# Shaping a nanobody interface against BN1002_00961

The target, UPF0738 protein BN1002_00961 from Bacillaceae: MKKRVLVTDSEIQNSELILKTNEAIDGLSPRGQMLVDSDQLSFVYLMEEGDEYVYILLPESVWADMKKGYDESLPVFLQAKESRIGLTGFNDELGYLAENIKGNSNYGETMAAKVETIFY

The starting binder, a nanobody (VHH): QVQLVESGGGLVQAGGSLRLSCAASGFTSEPLLMAWYRQAPGKQRELVAAIFGSGIKDYADFVKGRFTISRGNAKNTVYLQMNSLSVEDTAVYYCATLGPLRDIGNFDYWGQGTQVTVSS

Predicted complex (target, then binder):
């Protein structure tokens, strides 16, 4: 059964970007891949649990910190209570996708406009 | 030019099985993600199943173990084995592939669809 993990908050602390969730993350491993979900105005970072993907949902509310972490080349972590997991490839994938979305109406006007405002 | 051609649809009695095929052509490399969507009359198009280049699979909750997505020996062919069909499965089934946009809210390429009709 596929699982979706919503990131609800973020912070930059000790030169790290921390993406926070209330969901359990034990047993997840990073895939180093990111997708767009233009219908939900989100980026999606892929993790694995066993032989299934788990989708880490990155809503607009955390994009400002993601942009700052990207500009400063900060390592990125997913954190839940007592656990945290490094998200490999996060900044490379984010940069690739943000550049693809910039000025590109194929993602829809709303997604493109928000990405342009926050990341550019 | 990318083309997706679905086949294998038709009329089947409830409880029966069908196997859908999708042949993809025109790609310079293996597609990142191939998926089956369906659209019943008066409803929104919805994901049924997806298979990533890694072989990891994703299924909608309504599938409940009845359908299996798989890849053929030709890496650009995808199948959907549909078992225990019910009237609620009646829809046009579309093959789609994720391309350079990497947007699960708006897949890059779509086939024309194949009709599946389940009679009681």
């Amino acid at each position: 059964m596929k699982k979706r993990v919503l990131v609800t908050d973020s912070e930059i602390q000790n030169s790290e970007l921390i993406l926070k969730t209330n969901e359990a993350i034990d047993g997840l491993s990073p895939r180093g891949q990111m997708l767009v979900d233009s219908d939900q105005l989100s980026f999606v970072y892929l993790m694995e649990e066993g032989d299934e993907y788990v989708y880490i949902l990155l809503p607009e509310s955390v994009w400002a910190d993601m942009k700052k972490g990207y500009d400063e080349s900060l390592p990125v972590f997913l954190q839940a209570k007592e656990s945290r997991i490094g998200l490999t490839g996060f900044n490379d994938e984010l940069g690739y996708l943000a550049e693809n979305i910039k000025g590109n109406s194929n993602y829809g006007e709303t997604m493109a406009a928000k990405v342009e405002t926050i990341f550019y | 030019q990318v083309q997706l051609v679905e086949s294998g649809g038709g009329l089947v009695q409830a409880g029966g099985s069908l196997r859908l095929s999708c042949a993809a052509s025109g790609f310079t490399s293996e597609p990142l993600l191939m998926a089956w969507y369906r659209q019943a009359p008066g409803k929104q198009r919805e994901l049924v199943a997806a298979i990533f280049g890694s072989g990891i699979k994703d299924y909608a909750d309504f599938v409940k173990g009845r359908f299996t997505i798989s890849r053929g020996n030709a890496k650009n062919t995808v199948y959907l084995q549909m078992n225990s069909l019910s009237v609620e499965d009646t829809a046009v089934y579309y093959c789609a592939t994720l391309g350079p946009l990497r947007d699960i809210g708006n897949f890059d390429y779509w086939g024309q669809g194949t009709q599946v009709t389940v009679s009681s």

The site combines strands, helices and loops of the target. The binder's CDR3 loop forms backbone hydrogen bonds with target Val36 in a strand and reaches helical residues, including target Glu93, Tyr96 and Tyr107. Its CDR2 loop rests on a second patch around target Tyr53.

Residues are numbered sequentially along each chain, not by an antibody scheme, and every edit is to the binder. All structures and all shifts in binding described here are computed, and none has been checked by experiment.

## The CDR3 contacts and the CDR2 flank

Trial 1 makes Ile56Val + Asp103Tyr, and computed binding goes down sharply. In the starting design, Ile56 in CDR2 lies against target Glu52 and Tyr53, while Asp103 in CDR3 hydrogen-bonds to the side chain and backbone of target Ser38. The variant cannot be placed reliably on the target. A bulky ring may fit poorly where a small polar group sat, but the two edits cannot be judged separately.

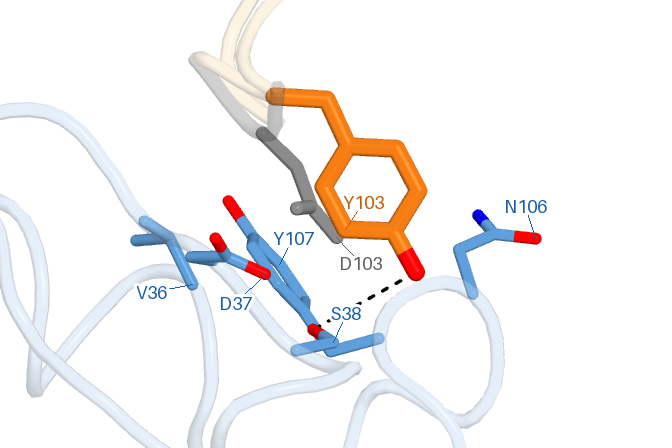
Asp103Tyr beside target Val36, Ser38 and Tyr107, with the old side chain gray, the new one orange and target residues blue. The close-ups each come from a single predicted structure, whose polar contacts are dashed; only those that persist from model to model count as bonds in the text.

Trial 2, Gly105Val + Asn106Tyr in CDR3, ranks lower than the starting design. The valine reaches target Asp39, which the glycine only grazed. The tyrosine leans on target Ser38 and Tyr107 but gives up a hydrogen bond to the backbone of the target's own Asn106. Binder Asp103 also loses its packing against target Ser38, so the added bulk may disturb more than it supplies.

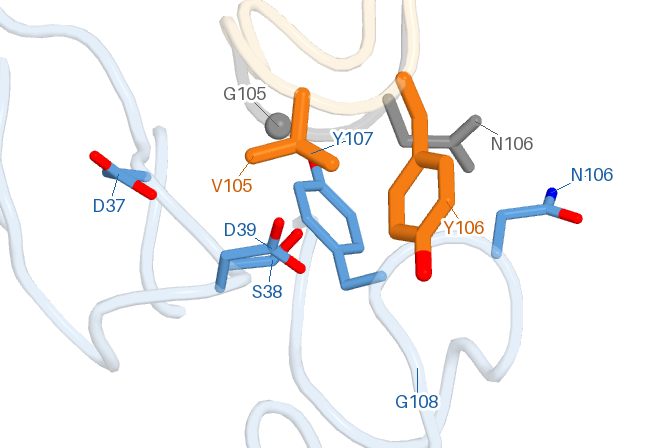
Gly105Val + Asn106Tyr near target Ser38, Asp39, Asn106 and Tyr107.

In trial 3, the CDR3 edit Arg102Val is predicted to be very harmful. The arginine lies along target Leu35, Tyr96 and Leu97, forms a salt bridge with target Glu93, and pairs its backbone with target Val36. With valine, no dependable binding arrangement emerges. Arginine probably suits this spot because it offers both a long aliphatic stem and a charged tip, and valine has neither.

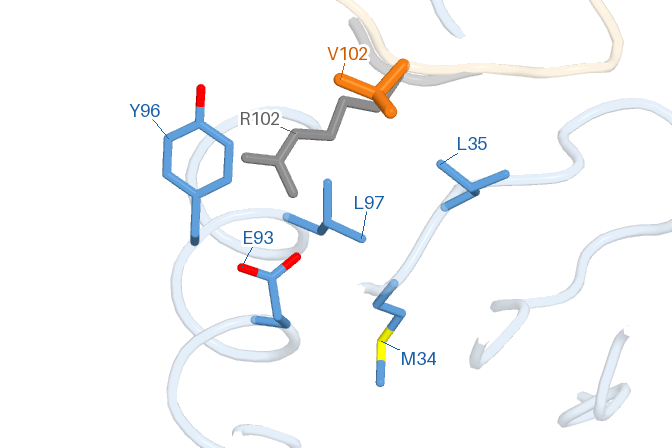
Arg102Val among target Leu35, Glu93, Tyr96 and Leu97.

Trial 4 combines Ile56Glu + Asn106Ile and is strongly disfavored by the calculation. The complex becomes too uncertain to assign new contacts. Judging from the old ones, glutamate would bring a negative charge near target Glu52, and isoleucine could forfeit the hydrogen bond to the backbone of target Asn106. Either could contribute.

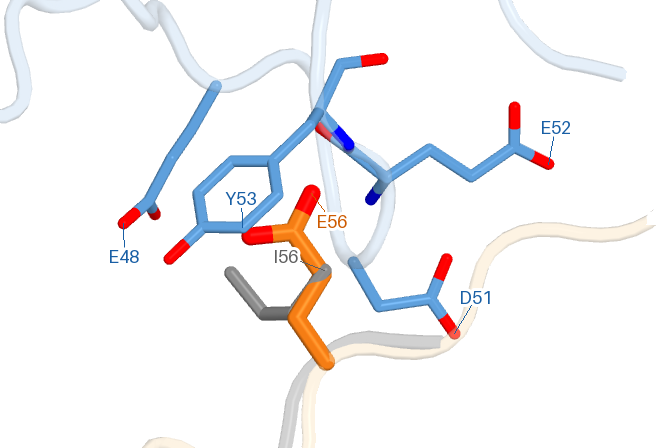
Ile56Glu, overlaid on the earlier design's pose, near target Glu48, Asp51, Glu52 and Tyr53.

With Tyr59Thr in trial 5, computed binding is essentially unchanged. This CDR2 tyrosine only brushes target Lys2, and threonine makes no lasting contact, so the ring seems to contribute little here. The starting design remains the best design so far.

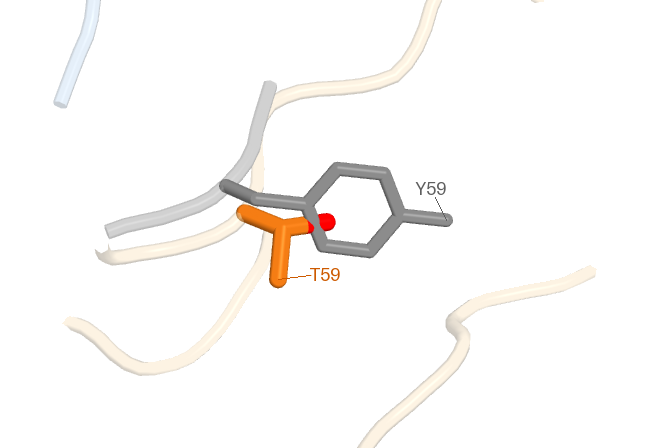
Tyr59Thr, with no target residue near enough to be drawn.

## Around target Tyr107 and Tyr53

Trial 6 introduces Leu101Gln in CDR3, and the modelled interface improves. Glutamine keeps the leucine's packing and backbone hydrogen bond with target Tyr107, although it no longer rests on target Asn106. Elsewhere, binder Ile104 gains contact with target Tyr55. A long polar side chain may suit this spot better than a branched hydrophobic one, though the local contacts do not show why. The edit is kept.

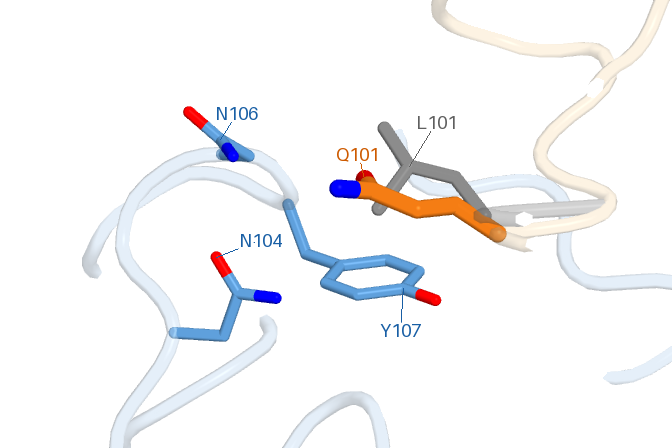
Leu101Gln beside target Asn104, Asn106 and Tyr107.

Phe52Ala + Arg102Phe, in trial 7, ranks far lower than the best design so far. Phe52 in CDR2 had been lying against target Tyr53 and Tyr55, and alanine removes that aromatic surface. Phenylalanine at binder position 102 offers bulk but cannot form the salt bridge with target Glu93. The variant finds no convincing placement, which agrees with trial 3 without isolating either edit.

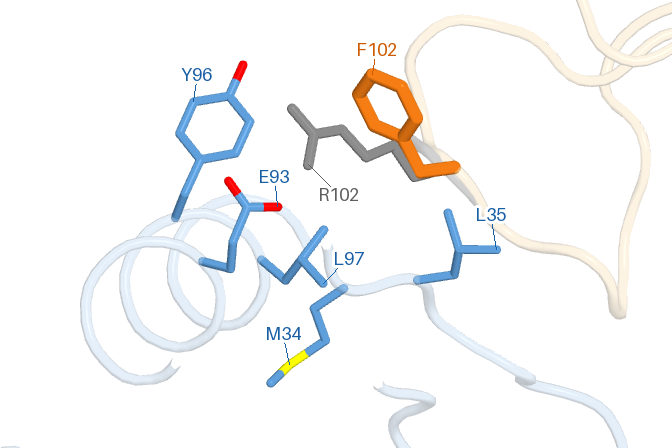
Arg102Phe among target Leu35, Glu93, Tyr96 and Leu97.

Trial 8 brings Leu33Met + Ile56Met + Gln101Arg + Ile104Leu, and computed binding goes up. In CDR3, Leu104 retains the backbone pairing with target Val36 and the packing against target Asp37 and Tyr55, and adds target Leu35. Arg101 restores contact with target Asn106 while holding target Tyr107. Met56 covers the same residues as isoleucine did, and Met33 in CDR1 just skims target Tyr55. Fuller packing by CDR3 is a plausible cause, but no single edit can be credited. All four are carried forward.

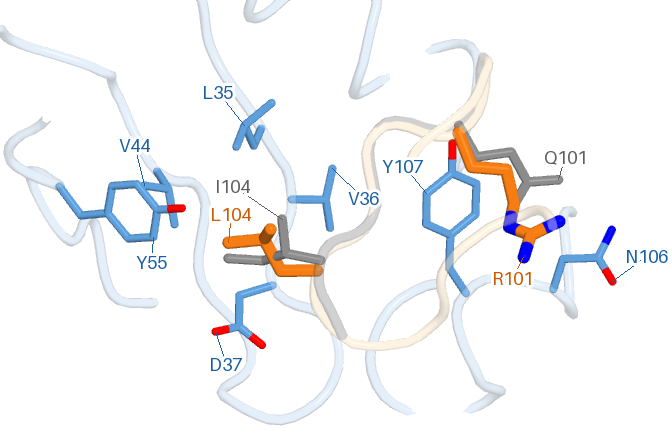
Ile104Leu + Gln101Arg with target Leu35, Val36, Tyr55, Asn106 and Tyr107.

## Polar contacts in CDR2 and CDR3

In trial 9, Ser54Asp + Asp58Asn is favored by the calculation. Binder Asp54 keeps the hydrogen bond to target Tyr53 and adds a salt bridge with target Arg31. Binder position 58 trades its salt bridge with target Lys2 for hydrogen bonds to target Tyr55 and the backbone of target Tyr53. Binder Lys57 also begins pairing its backbone with target Asp51. The pair in effect moves a negative charge along CDR2, apparently seating the loop better against the target strand. Both edits stay.

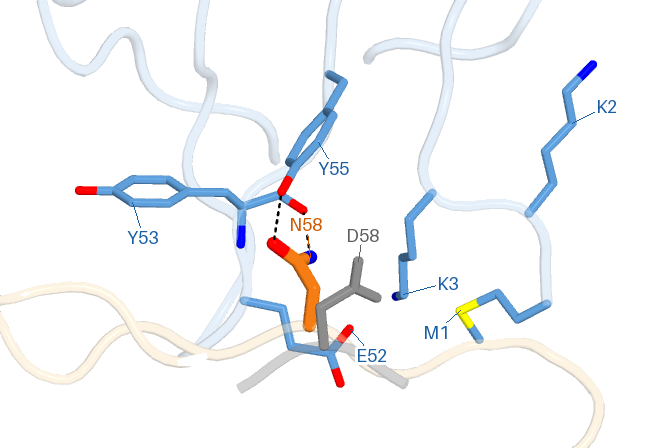
Asp58Asn near target Lys2, Tyr53 and Tyr55.

Trial 10 tests Tyr59Gln + Arg101Lys + Asp103Tyr + Gly105Gln, and the modelled interface deteriorates greatly. Binder Gln105 gains hydrogen bonds to target Asp37 and Ser38, while binder Gln59 stays peripheral. However, the lysine loses the arginine's packing against target Asn106 and Tyr107, and the new tyrosine bonds to the backbone of target Tyr107 in place of that of Ser38. Binder Asn58 and Leu104 both let go of target Tyr55. The new contacts seem unable to repay the loss of established ones.

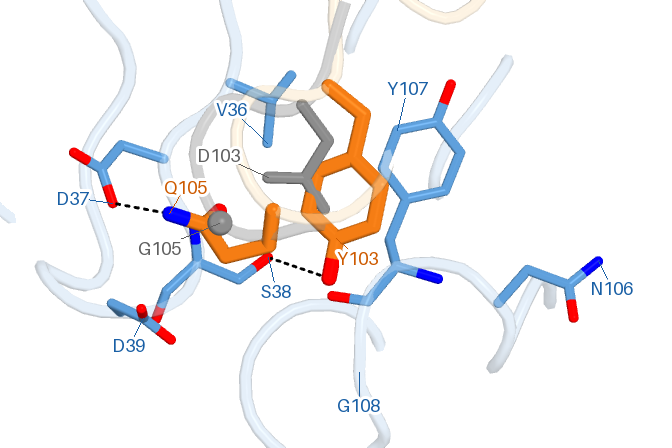
Asp103Tyr + Gly105Gln beside target Asp37, Ser38, Asp39 and Tyr107.

Leu32His + Asp54Met, trial 11, is predicted to be very harmful. Binder position 32 in CDR1 is marginal to the interface before and after. Methionine loses both the salt bridge with target Arg31 and the hydrogen bond to target Tyr53, and binder Asn58 parts from target Tyr55. This suggests that binder position 54 needs a short polar group, although the histidine may share the blame.

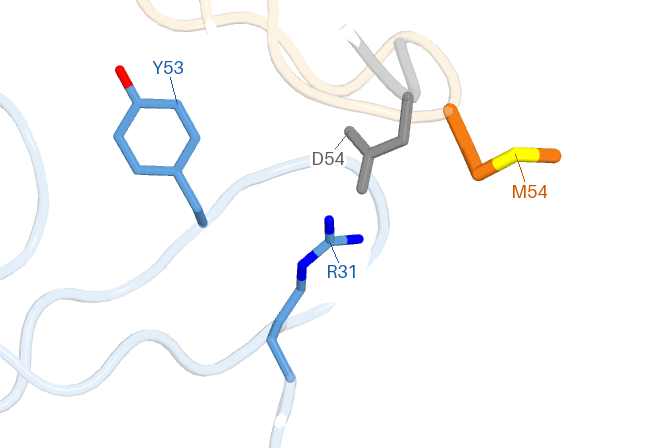
Asp54Met beside target Arg31 and Tyr53.

Trial 12, Phe52Tyr + Asp103Ile, ranks far lower. The first edit adds a hydroxyl to the ring that meets target Tyr53, and the second removes a side chain able to hydrogen-bond with target Ser38. No trustworthy complex results. Losing binder Asp103 again accompanies a large predicted drop, though again alongside another edit.

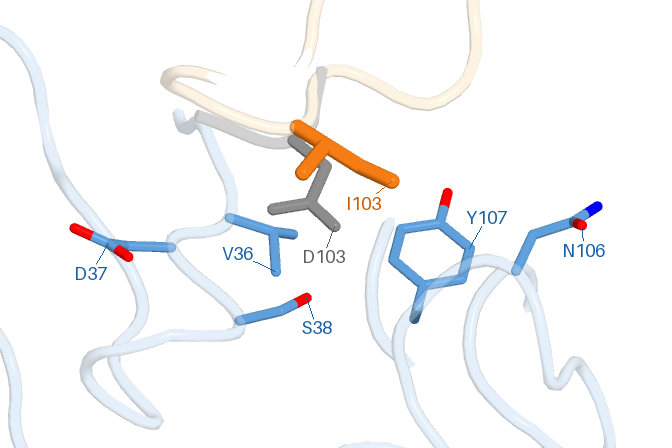
Asp103Ile near target Val36, Asp37, Ser38 and Tyr107.

## Along the target strands

Trial 13 makes Met56Ile + Leu98Ile + Leu104Ile + Phe107Leu, and computed binding goes down. The isoleucines at binder positions 56 and 104 keep the same partners, and binder position 107 in CDR3 still has no stable contact. Ile98, also in CDR3, draws back from target Leu35. Meanwhile, CDR2 loses the Lys57 backbone bond to target Asp51 and the Asn58 contacts with target Tyr55. Even conservative hydrophobic swaps may shift polar contacts elsewhere.

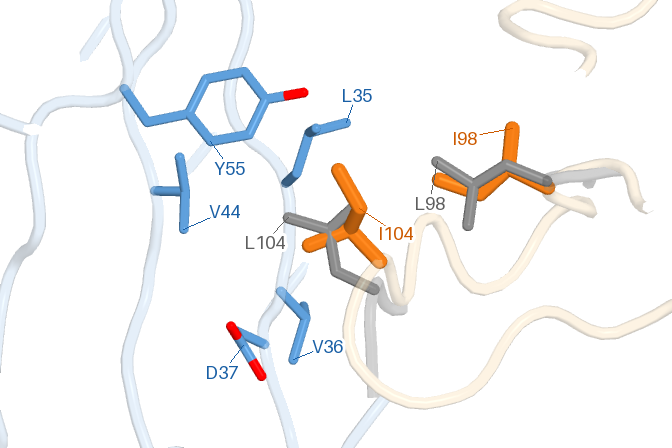
Leu104Ile + Leu98Ile with target Leu35, Val36, Asp37 and Tyr55.

In trial 14, Asn58Asp + Arg101Val is strongly disfavored by the calculation. The aspartate returns to target Lys2 and still bonds to target Tyr55, but loses the backbone of target Tyr53, perhaps because it lacks the amide's hydrogen-bond donor. Valine preserves the packing at binder position 101 but drops the hydrogen bond to the backbone of target Asn106. Either loss could matter.

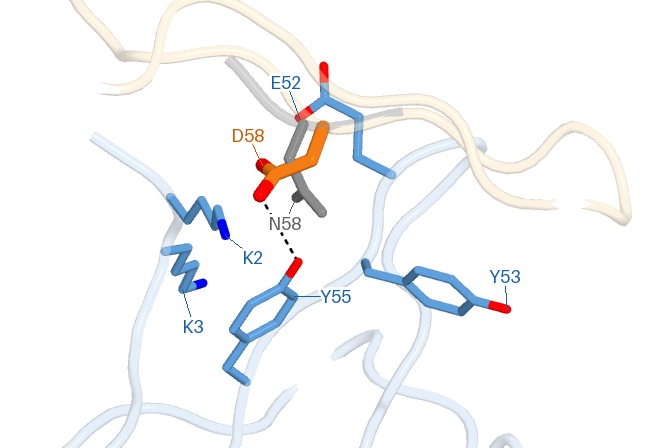
Asn58Asp near target Lys2, Tyr53 and Tyr55.

Phe52Met + Lys57His, in trial 15, is predicted to be harmless, with no clear gain. Methionine contacts target Arg31 as well as Tyr53, and histidine pairs its backbone with target Tyr53 as well as Asp51. In exchange, binder Asp54 and Met56 lose contacts with target Tyr53, and binder Asn58 loses its hydrogen bond to target Tyr55. The changes appear to cancel, and the trial 9 variant remains the best design so far.

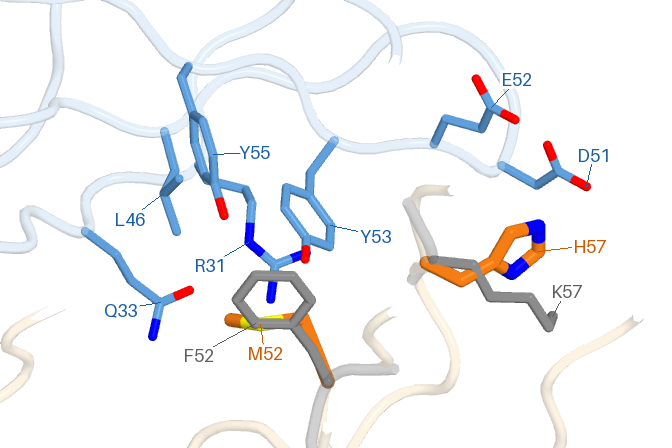
Phe52Met + Lys57His with target Arg31, Asp51, Tyr53 and Tyr55.

Trial 16 introduces Gly53Ser + Phe107Pro, which is predicted to be helpful. Neither position, in CDR2 and CDR3 respectively, holds a contact with the target before or after. Elsewhere, binder Phe52 reaches target Leu35 as binder Leu98 leaves it. Binder Lys57 gains a salt bridge with target Asp51 and backbone pairing with target Tyr53, while binder Asn58 loses its hydrogen bond to target Tyr55. Replacing glycine and introducing proline both restrict the backbone, so the benefit may come through loop shape. Both edits are kept.

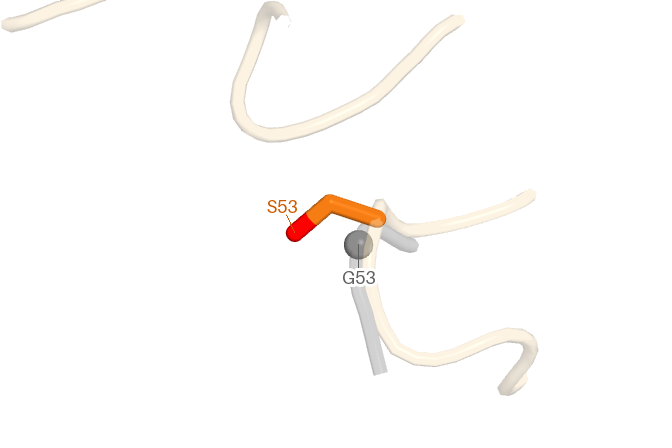
Gly53Ser, with no target residue near enough to be drawn.

## The whole interface

The trial 16 variant is the overall best and ranks far higher than the start in predicted binding. It carries Leu33Met + Gly53Ser + Ser54Asp + Ile56Met + Asp58Asn + Leu101Arg + Ile104Leu + Phe107Pro.

Its sequence: QVQLVESGGGLVQAGGSLRLSCAASGFTSEPLMMAWYRQAPGKQRELVAAIFSDGMKNYADFVKGRFTISRGNAKNTVYLQMNSLSVEDTAVYYCATLGPRRDLGNPDYWGQGTQVTVSS

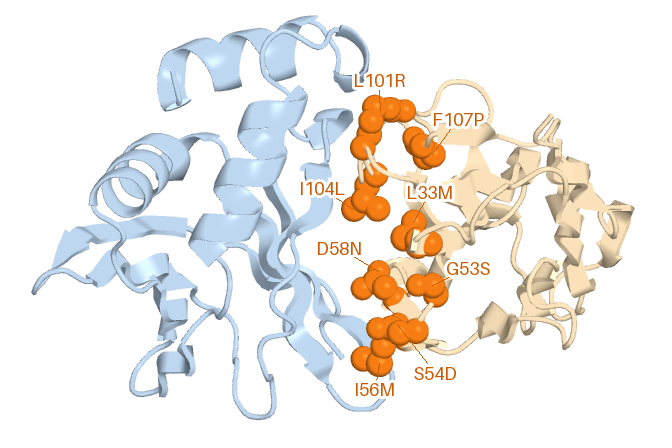
The final complex, with the target pale blue, the binder pale orange and side chains that differ from the start shown as orange spheres.

In CDR3, the predictions favor backbone pairing with target Val36 through binder positions 102 and 104. Binder Arg102 has the clearest support, crossing a hydrophobic patch to reach target Glu93. Beside it, the favored residues are a small acidic Asp103 facing target Ser38, a hydrophobic Leu104 against target Leu35 and Tyr55, and glutamine or arginine at position 101 against target Tyr107.

In CDR2, they favor a sizeable hydrophobic residue at binder position 52, aspartate at 54 facing target Arg31, an uncharged residue such as methionine at 56, backbone pairing through 57, and asparagine at 58 bonding to the backbone of target Tyr53. These preferences, like several in CDR3, rest on combined edits and are less certain individually.

The predictions argue against replacing binder Arg102. More tentatively, they disfavor bulky or hydrophobic replacements for binder Asp54 and Asp103, negative charge at binder positions 56 and 58, and extra bulk at binder positions 105 and 106.